# Minibinder variants against a CPCC family cysteine-rich protein

The target was a CPCC family cysteine-rich protein from Bacillales.

Target sequence: MHRFNCPCCNYPTLEERRGWEICCLCNWEDDGKDDPLADKVWGGPNPDYSLTEARENFKKRYIMYRDRRRILKQTNKEIQTKRNLINAFEKLRTANNESTQQIWQEIDSFEKELYKLN

Starting binder: NEALRQLLKKELREALQEVFKQGFSKESNFEAVELSRFYKNKLALTETEEEYQKLRAKSIKEFSELMAKLKARKAAQ

Predicted complex (target, then binder):
Amino acid sequence: MHRFNCPCCNYPTLEERRGWEICCLCNWEDDGKDDPLADKVWGGPNPDYSLTEARENFKKRYIMYRDRRRILKQTNKEIQTKRNLINAFEKLRTANNESTQQIWQEIDSFEKELYKLN
Amino acid sequence: NEALRQLLKKELREALQEVFKQGFSKESNFEAVELSRFYKNKLALTETEEEYQKLRAKSIKEFSELMAKLKARKAAQ
């Protein structure tokens, strides 16, 4: 399975880099503008957000945005699904070969749930 | 079918890039990002060629309508 880390949340949610894919966890759209210029606001598909701000917002709120309307659109079910997905990715860091396939099945299931909720 | 999925992903990216070329406000550009996200999420759940073709046709129509709406909004500023 080929996955790349989203530069905002640092979880392997992307199928390719620089493909303008929207990360299902944090909503960052990967146009390839990341480190070393993470502090800069580029004005592209992530309008007035720097990557640095997006990272901080995700850690606090599970989404890259600062504005209340976008934060409150997240339902309790969506937030719990994001927590479950994050936990599955964290389990993957220490997984042995036996459990890796099962954890990826969990990840795929949680990602599908997020797609259904949006 | 992977080829069809990649085609729609490319079309959604290009539609979004076209919106960004127009010089719309950040809120107008965000409407396009949300529409692209909606279709990318639905595409991830699409299983048949019939479902794919319906989704693709709807996305083309909705992006065309969104572009016209945003151009009218900008012209009224």

All structures and changes in binding were computed predictions rather than measurements.

## Contacts along both binder helices

In round 1, predicted binding by the Asn1→Ser/Lys40→Ala variant surpassed that of the starting binder, making it the reference, the best design so far and the basis for subsequent mutations. Neither residue at position 1 held a steady contact. Lys40 had lain against target Ile22, hydrogen-bonded to the Trp20 backbone and paired with Glu29, and alanine gave this up. Binder Arg13 gained a salt bridge to target Glu16, but the contacts did not readily explain the improvement.

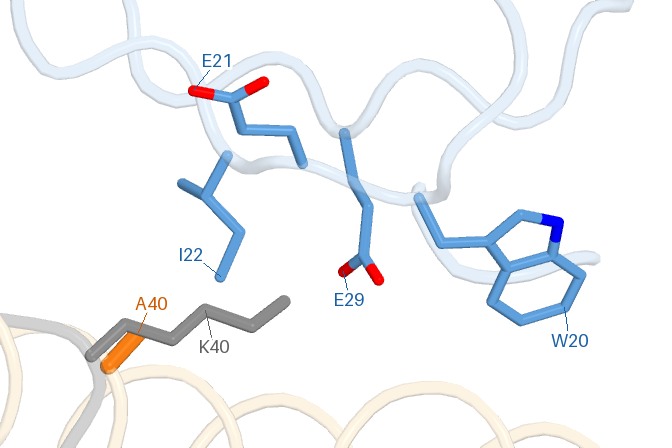
Lys40→Ala, with the old side chain gray, the new one orange, and target Trp20, Ile22 and Glu29 blue. Here and below, any dashes link polar atoms that lie close in one sampled model; only those that persist from model to model count as bonds in the text.

Upon Gln6→Leu/Arg37→Leu in round 2, the complex was predicted to form far less readily. Gln6 had only grazed target Glu15, whereas Arg37 had rested on Ile22, making the arginine the likelier loss. The variant could not be placed reliably.

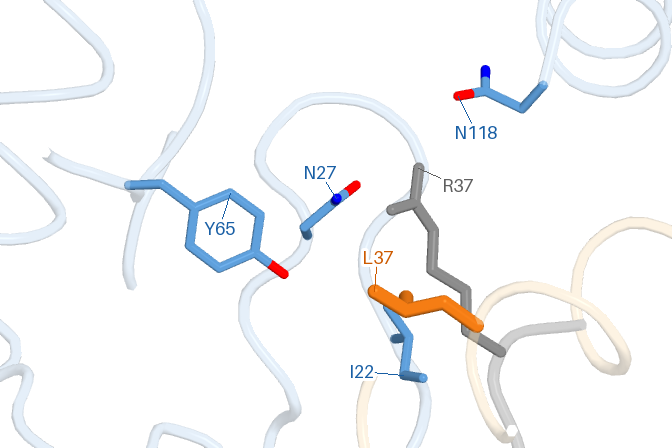
Arg37→Leu beside target Ile22, Asn27 and Tyr65.

In round 3, Arg5→Met appeared to leave the modelled binder worse at binding the target. Arg5 had formed a salt bridge with target Glu15, and neutral methionine found no lasting partner, suggesting that the charge mattered.

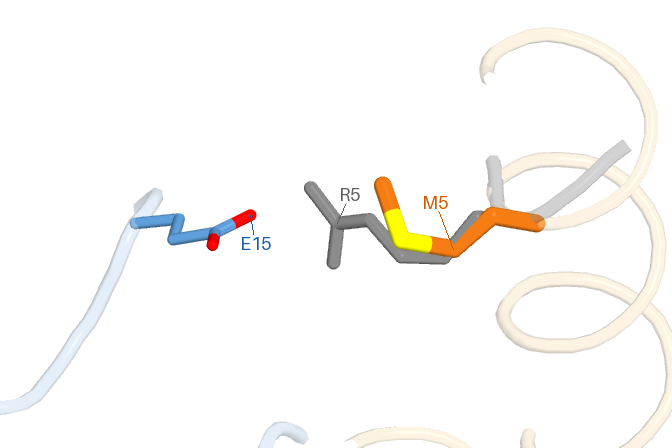
Arg5→Met beside target Glu15.

The predicted outcome for Glu14→Gly/Phe30→Lys in round 4 was a large loss against the reference. Glu14 had no steady partner, while Phe30 had packed against target Pro47 and Arg70. No convincing complex emerged. Glycine can destabilize a helix, but this round could not separate that from losing the ring.

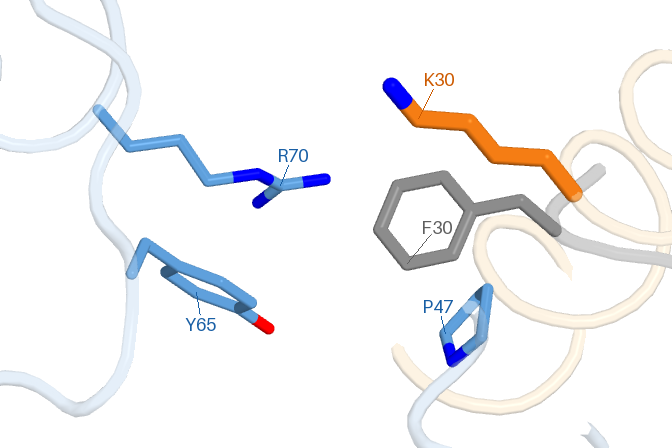
Phe30→Lys beside target Pro47, Tyr65 and Arg70.

Computed binding by the Gln17→Glu variant in round 5 trailed that of the reference. Both side chains lay against target Trp20, but binder Arg13 lost its salt bridge to target Glu16. The new carboxylate, one helical turn away, may have competed for the arginine.

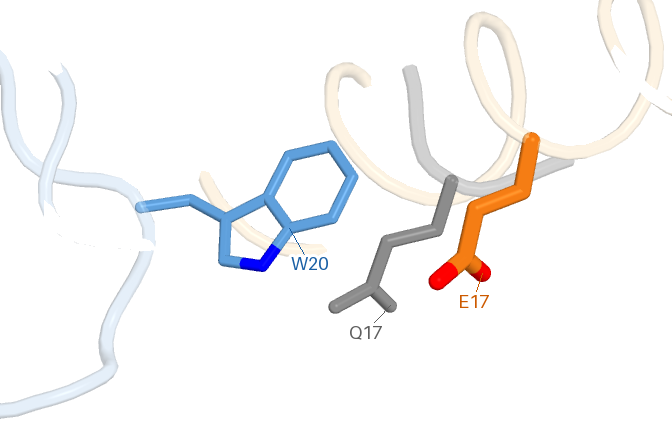
Gln17→Glu beside target Trp20.

With Gln17→Arg/Arg37→Lys in round 6, the complex was expected to form much less readily. Gln17 had touched target Trp20, and Arg37 target Ile22, but the variant had no dependable placement. Keeping a positive charge at 37 was not enough in this pairing, though either mutation could have been responsible.

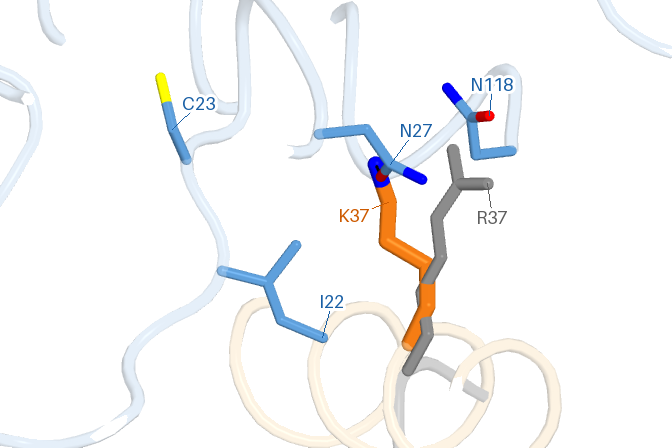
Arg37→Lys beside target Ile22, Asn27 and Asn118.

## Around target Trp20 and Pro45

In the model, round 7's Arg13→Tyr/Phe20→Leu left the binder worse at binding. Tyr13 lay against target Trp20, Glu29, Asp31 and Pro45, but lacked arginine's bridge to Glu16. Phe20 had covered target Trp20, Gly44 and Pro45, whereas leucine reached only Gly44. The binder shifted, and its Leu16 and Gln17 came off the tryptophan, so poorer burial of that ring was a plausible cause.

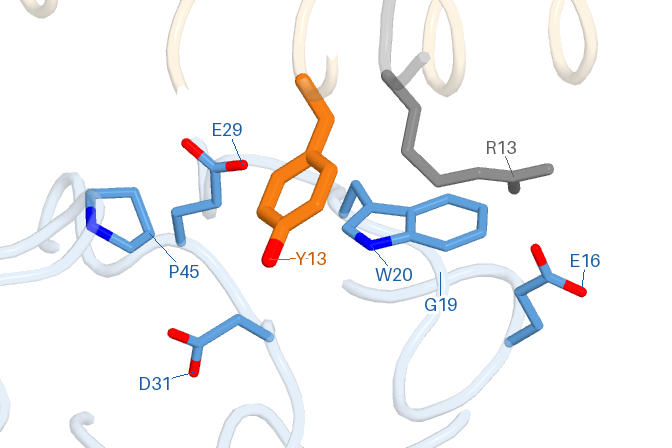
Arg13→Tyr beside target Glu16, Trp20, Glu29 and Pro45.

For Val33→Tyr in round 8, the computed result was a heavy loss in binding. The compact valine had sat on target Pro45, and with tyrosine no trustworthy arrangement was found. The ring was probably too large for the space.

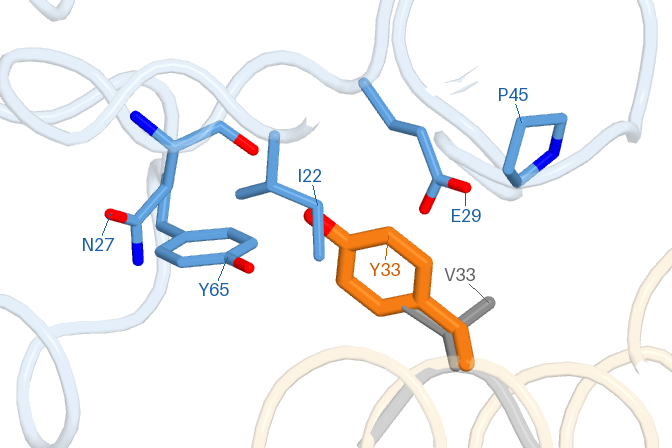
Val33→Tyr laid onto the reference pose, near target Ile22, Glu29 and Pro45.

Predicted binding by round 9's Arg13→Ala/Leu16→Tyr variant fell far behind that of the reference. Both original residues had leaned on target Trp20, with Arg13 also reaching Gly19 and Glu16. The variant's position was uncertain, so lost contacts and crowding by tyrosine both remained possible explanations.

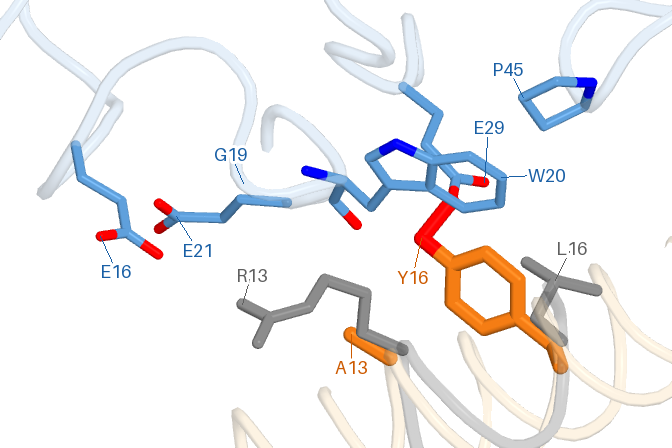
Arg13→Ala/Leu16→Tyr beside target Glu16, Gly19 and Trp20.

## The second helix, facing target Pro47 and Tyr115

Upon Asn41→Tyr in round 10, the modelled complex formed about as readily as before, and the reference stood. Asparagine had only brushed target Tyr115 and Asn118, while tyrosine packed against both and hydrogen-bonded to Asn27. Binder Arg13 lost its bridge to target Glu16, perhaps offsetting those additions.

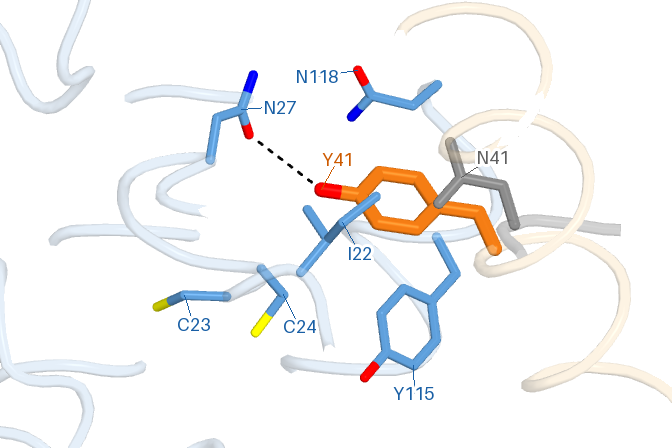
Asn41→Tyr beside target Asn27, Tyr115 and Asn118.

In round 11, Phe30→Lys alone appeared to make the modelled binder far worse at binding. Without the phenyl ring against target Pro47 and Arg70, it found no well-defined position. This mutation could therefore have sufficed for the loss in round 4.

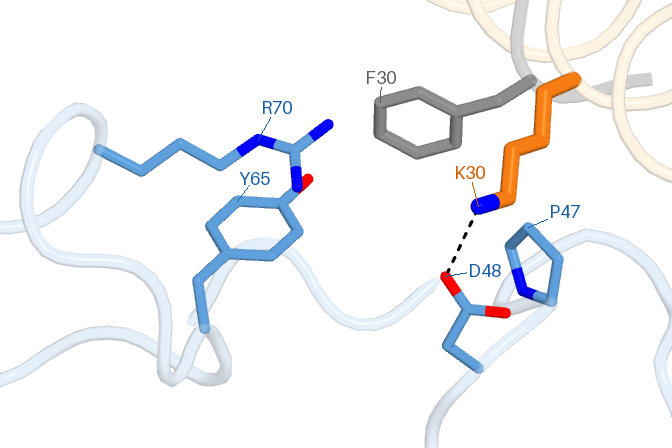
Phe30→Lys beside target Pro47, Asp48 and Arg70.

The predicted outcome for Phe30→Thr/Leu45→Met in round 13 is best read after the single mutation that preceded it: Val33→Leu, in round 12, was a large computed loss. Leucine kept the hydrophobic character of the valine on target Pro45, yet gave no reliable complex. Even one extra carbon, with different branching, seemed hard to accommodate.

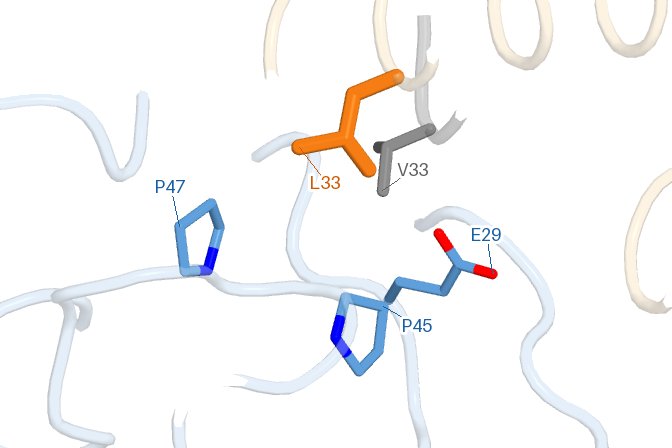
Val33→Leu beside target Glu29, Pro45 and Pro47.

Computed binding by the Phe30→Thr/Leu45→Met variant in round 13 lagged far behind that of the reference. The mutations replaced both the ring on target Pro47 and Arg70 and the leucine on target Tyr115 and Lys116. No credible pose resulted, and their effects could not be separated.

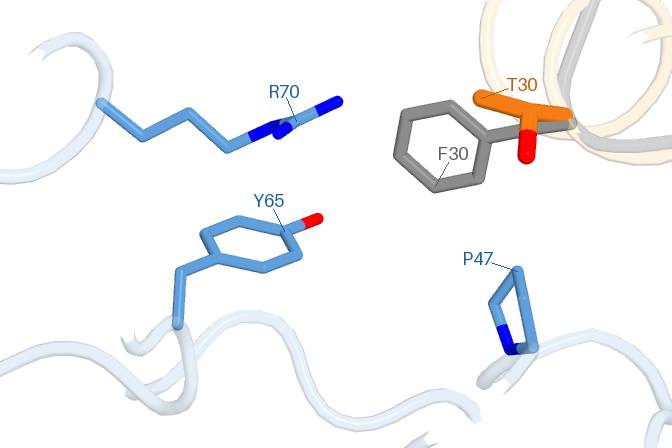
Phe30→Thr laid onto the reference pose, near target Pro47, Tyr65 and Arg70.

Upon Phe30→Lys/Asn41→His in round 14, the complex was predicted to form far more readily, and this variant became the reference. Lys30 gave up target Arg70 but stayed on Pro47 and added a salt bridge to Asp48. Where asparagine had made only glancing contact, His41 packed against target Tyr115 and Asn118 and hydrogen-bonded to the Tyr115 backbone. Since Lys30 alone had fared badly, histidine may have anchored the helix so that lysine could use its charge. His41 was never tried alone.

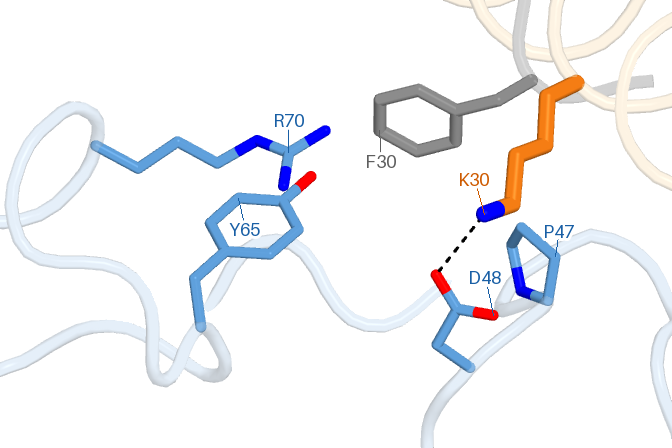
Phe30→Lys beside target Pro47, Asp48, Tyr65 and Arg70.

## The middle of the second helix

In the model, round 15's Ala40→Lys left the binder better at binding, and it was carried forward. Alanine had scarcely reached target Ile22. The restored lysine lay along it, hydrogen-bonded to the target's Trp20 backbone and paired with Glu29. The gain in round 1 may thus have come from Ser1, or the preference at 40 may have depended on its neighbours.

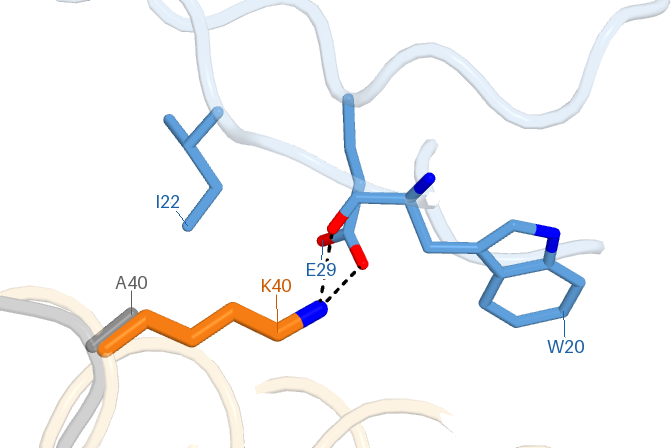
Ala40→Lys beside target Trp20, Ile22 and Glu29.

Against this reference, Val33→His/His41→Lys in round 16 was a large predicted loss. His33 stayed on target Pro45 and added hydrogen bonds to its backbone and to Glu29, but binder Arg37 lost its own bonds to target Pro45 and Asn46. Lys41 only skimmed target Tyr115 and Asn118. The new bonds apparently could not repay those losses.

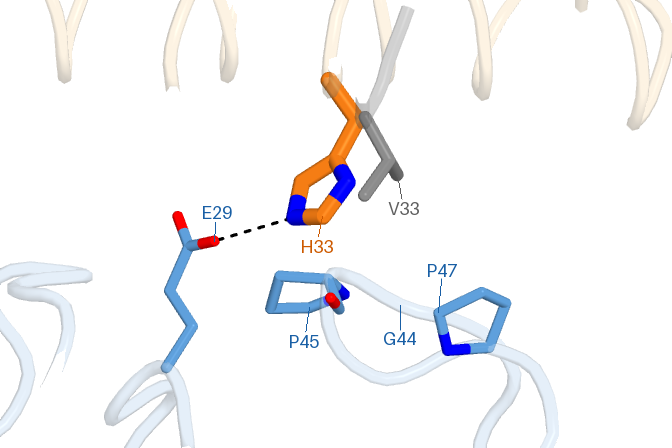
Val33→His beside target Glu29, Gly44 and Pro45.

Predicted binding by the Arg5→Lys/Arg37→Asp variant in round 17 fell far short of the reference's. Arg5 had paired with target Glu15. Arg37 had lain on target Ile22 and hydrogen-bonded to Asn46, Tyr65 and the backbones of Asn27 and Pro45. The variant could not be positioned with confidence, but a short, acidic aspartate seemed unlikely to sustain that network.

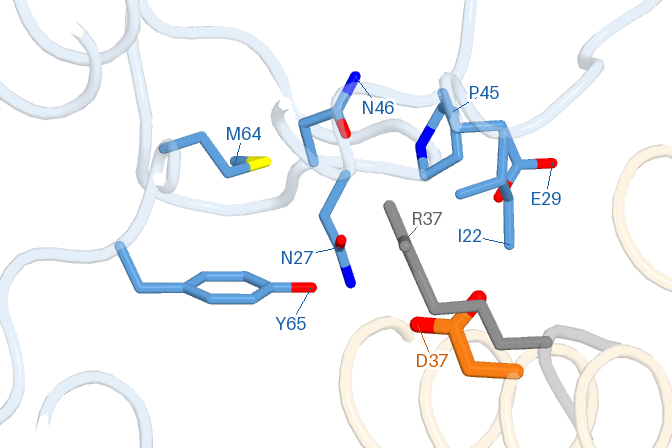
Arg37→Asp beside target Ile22, Asn27, Pro45, Asn46 and Tyr65.

With Lys30→Glu/His41→Lys in round 18, the modelled complex formed less readily. Glu30 still touched target Pro47 but faced Asp48 with a like charge. Lys41 kept the packing on target Tyr115 and Asn118 without the backbone hydrogen bond, and binder Arg37 lost its bond to target Tyr65. Either mutation could have contributed.

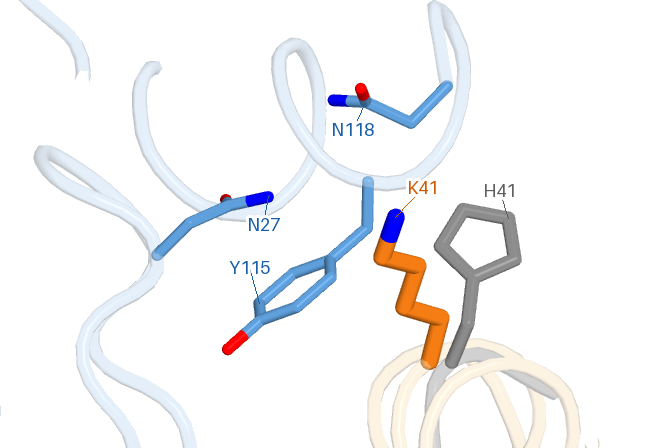
His41→Lys beside target Asn27, Tyr115 and Asn118.

## The whole interface

The best design came from round 15. It differed from the start by Asn1→Ser/Phe30→Lys/Asn41→His and was predicted to bind far better, with a confidently modelled interface.

Final binder: SEALRQLLKKELREALQEVFKQGFSKESNKEAVELSRFYKHKLALTETEEEYQKLRAKSIKEFSELMAKLKARKAAQ

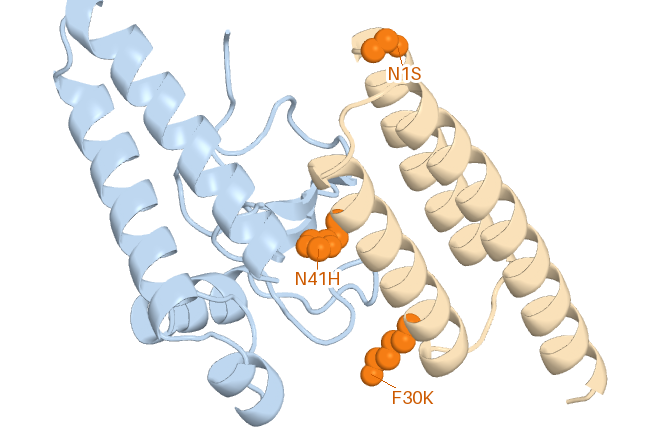
The final complex, with the target pale blue, the binder pale orange and side chains that differ from the start as orange spheres.

On the binder's first helix, the predictions favored Arg5, Lys9 and Arg13 facing target Glu15 and Glu16, with Leu16, neutral Gln17 and aromatic Phe20 gathered around target Trp20. On the second, they favored compact Val33 on target Pro45, Arg37 as a long hydrogen-bond donor, and Lys40 reaching target Glu29. Binder His41, Ala44 and Leu45 covered target Tyr115, while binder Lys26 and Lys30 paired with target Asp48, though Lys30 was favored only alongside His41.

The predictions argued against larger side chains at 33, an acid at 17 and removing the charge at 5. Every variant that replaced Arg13, Arg37 or His41 also fared worse, although each carried a second mutation.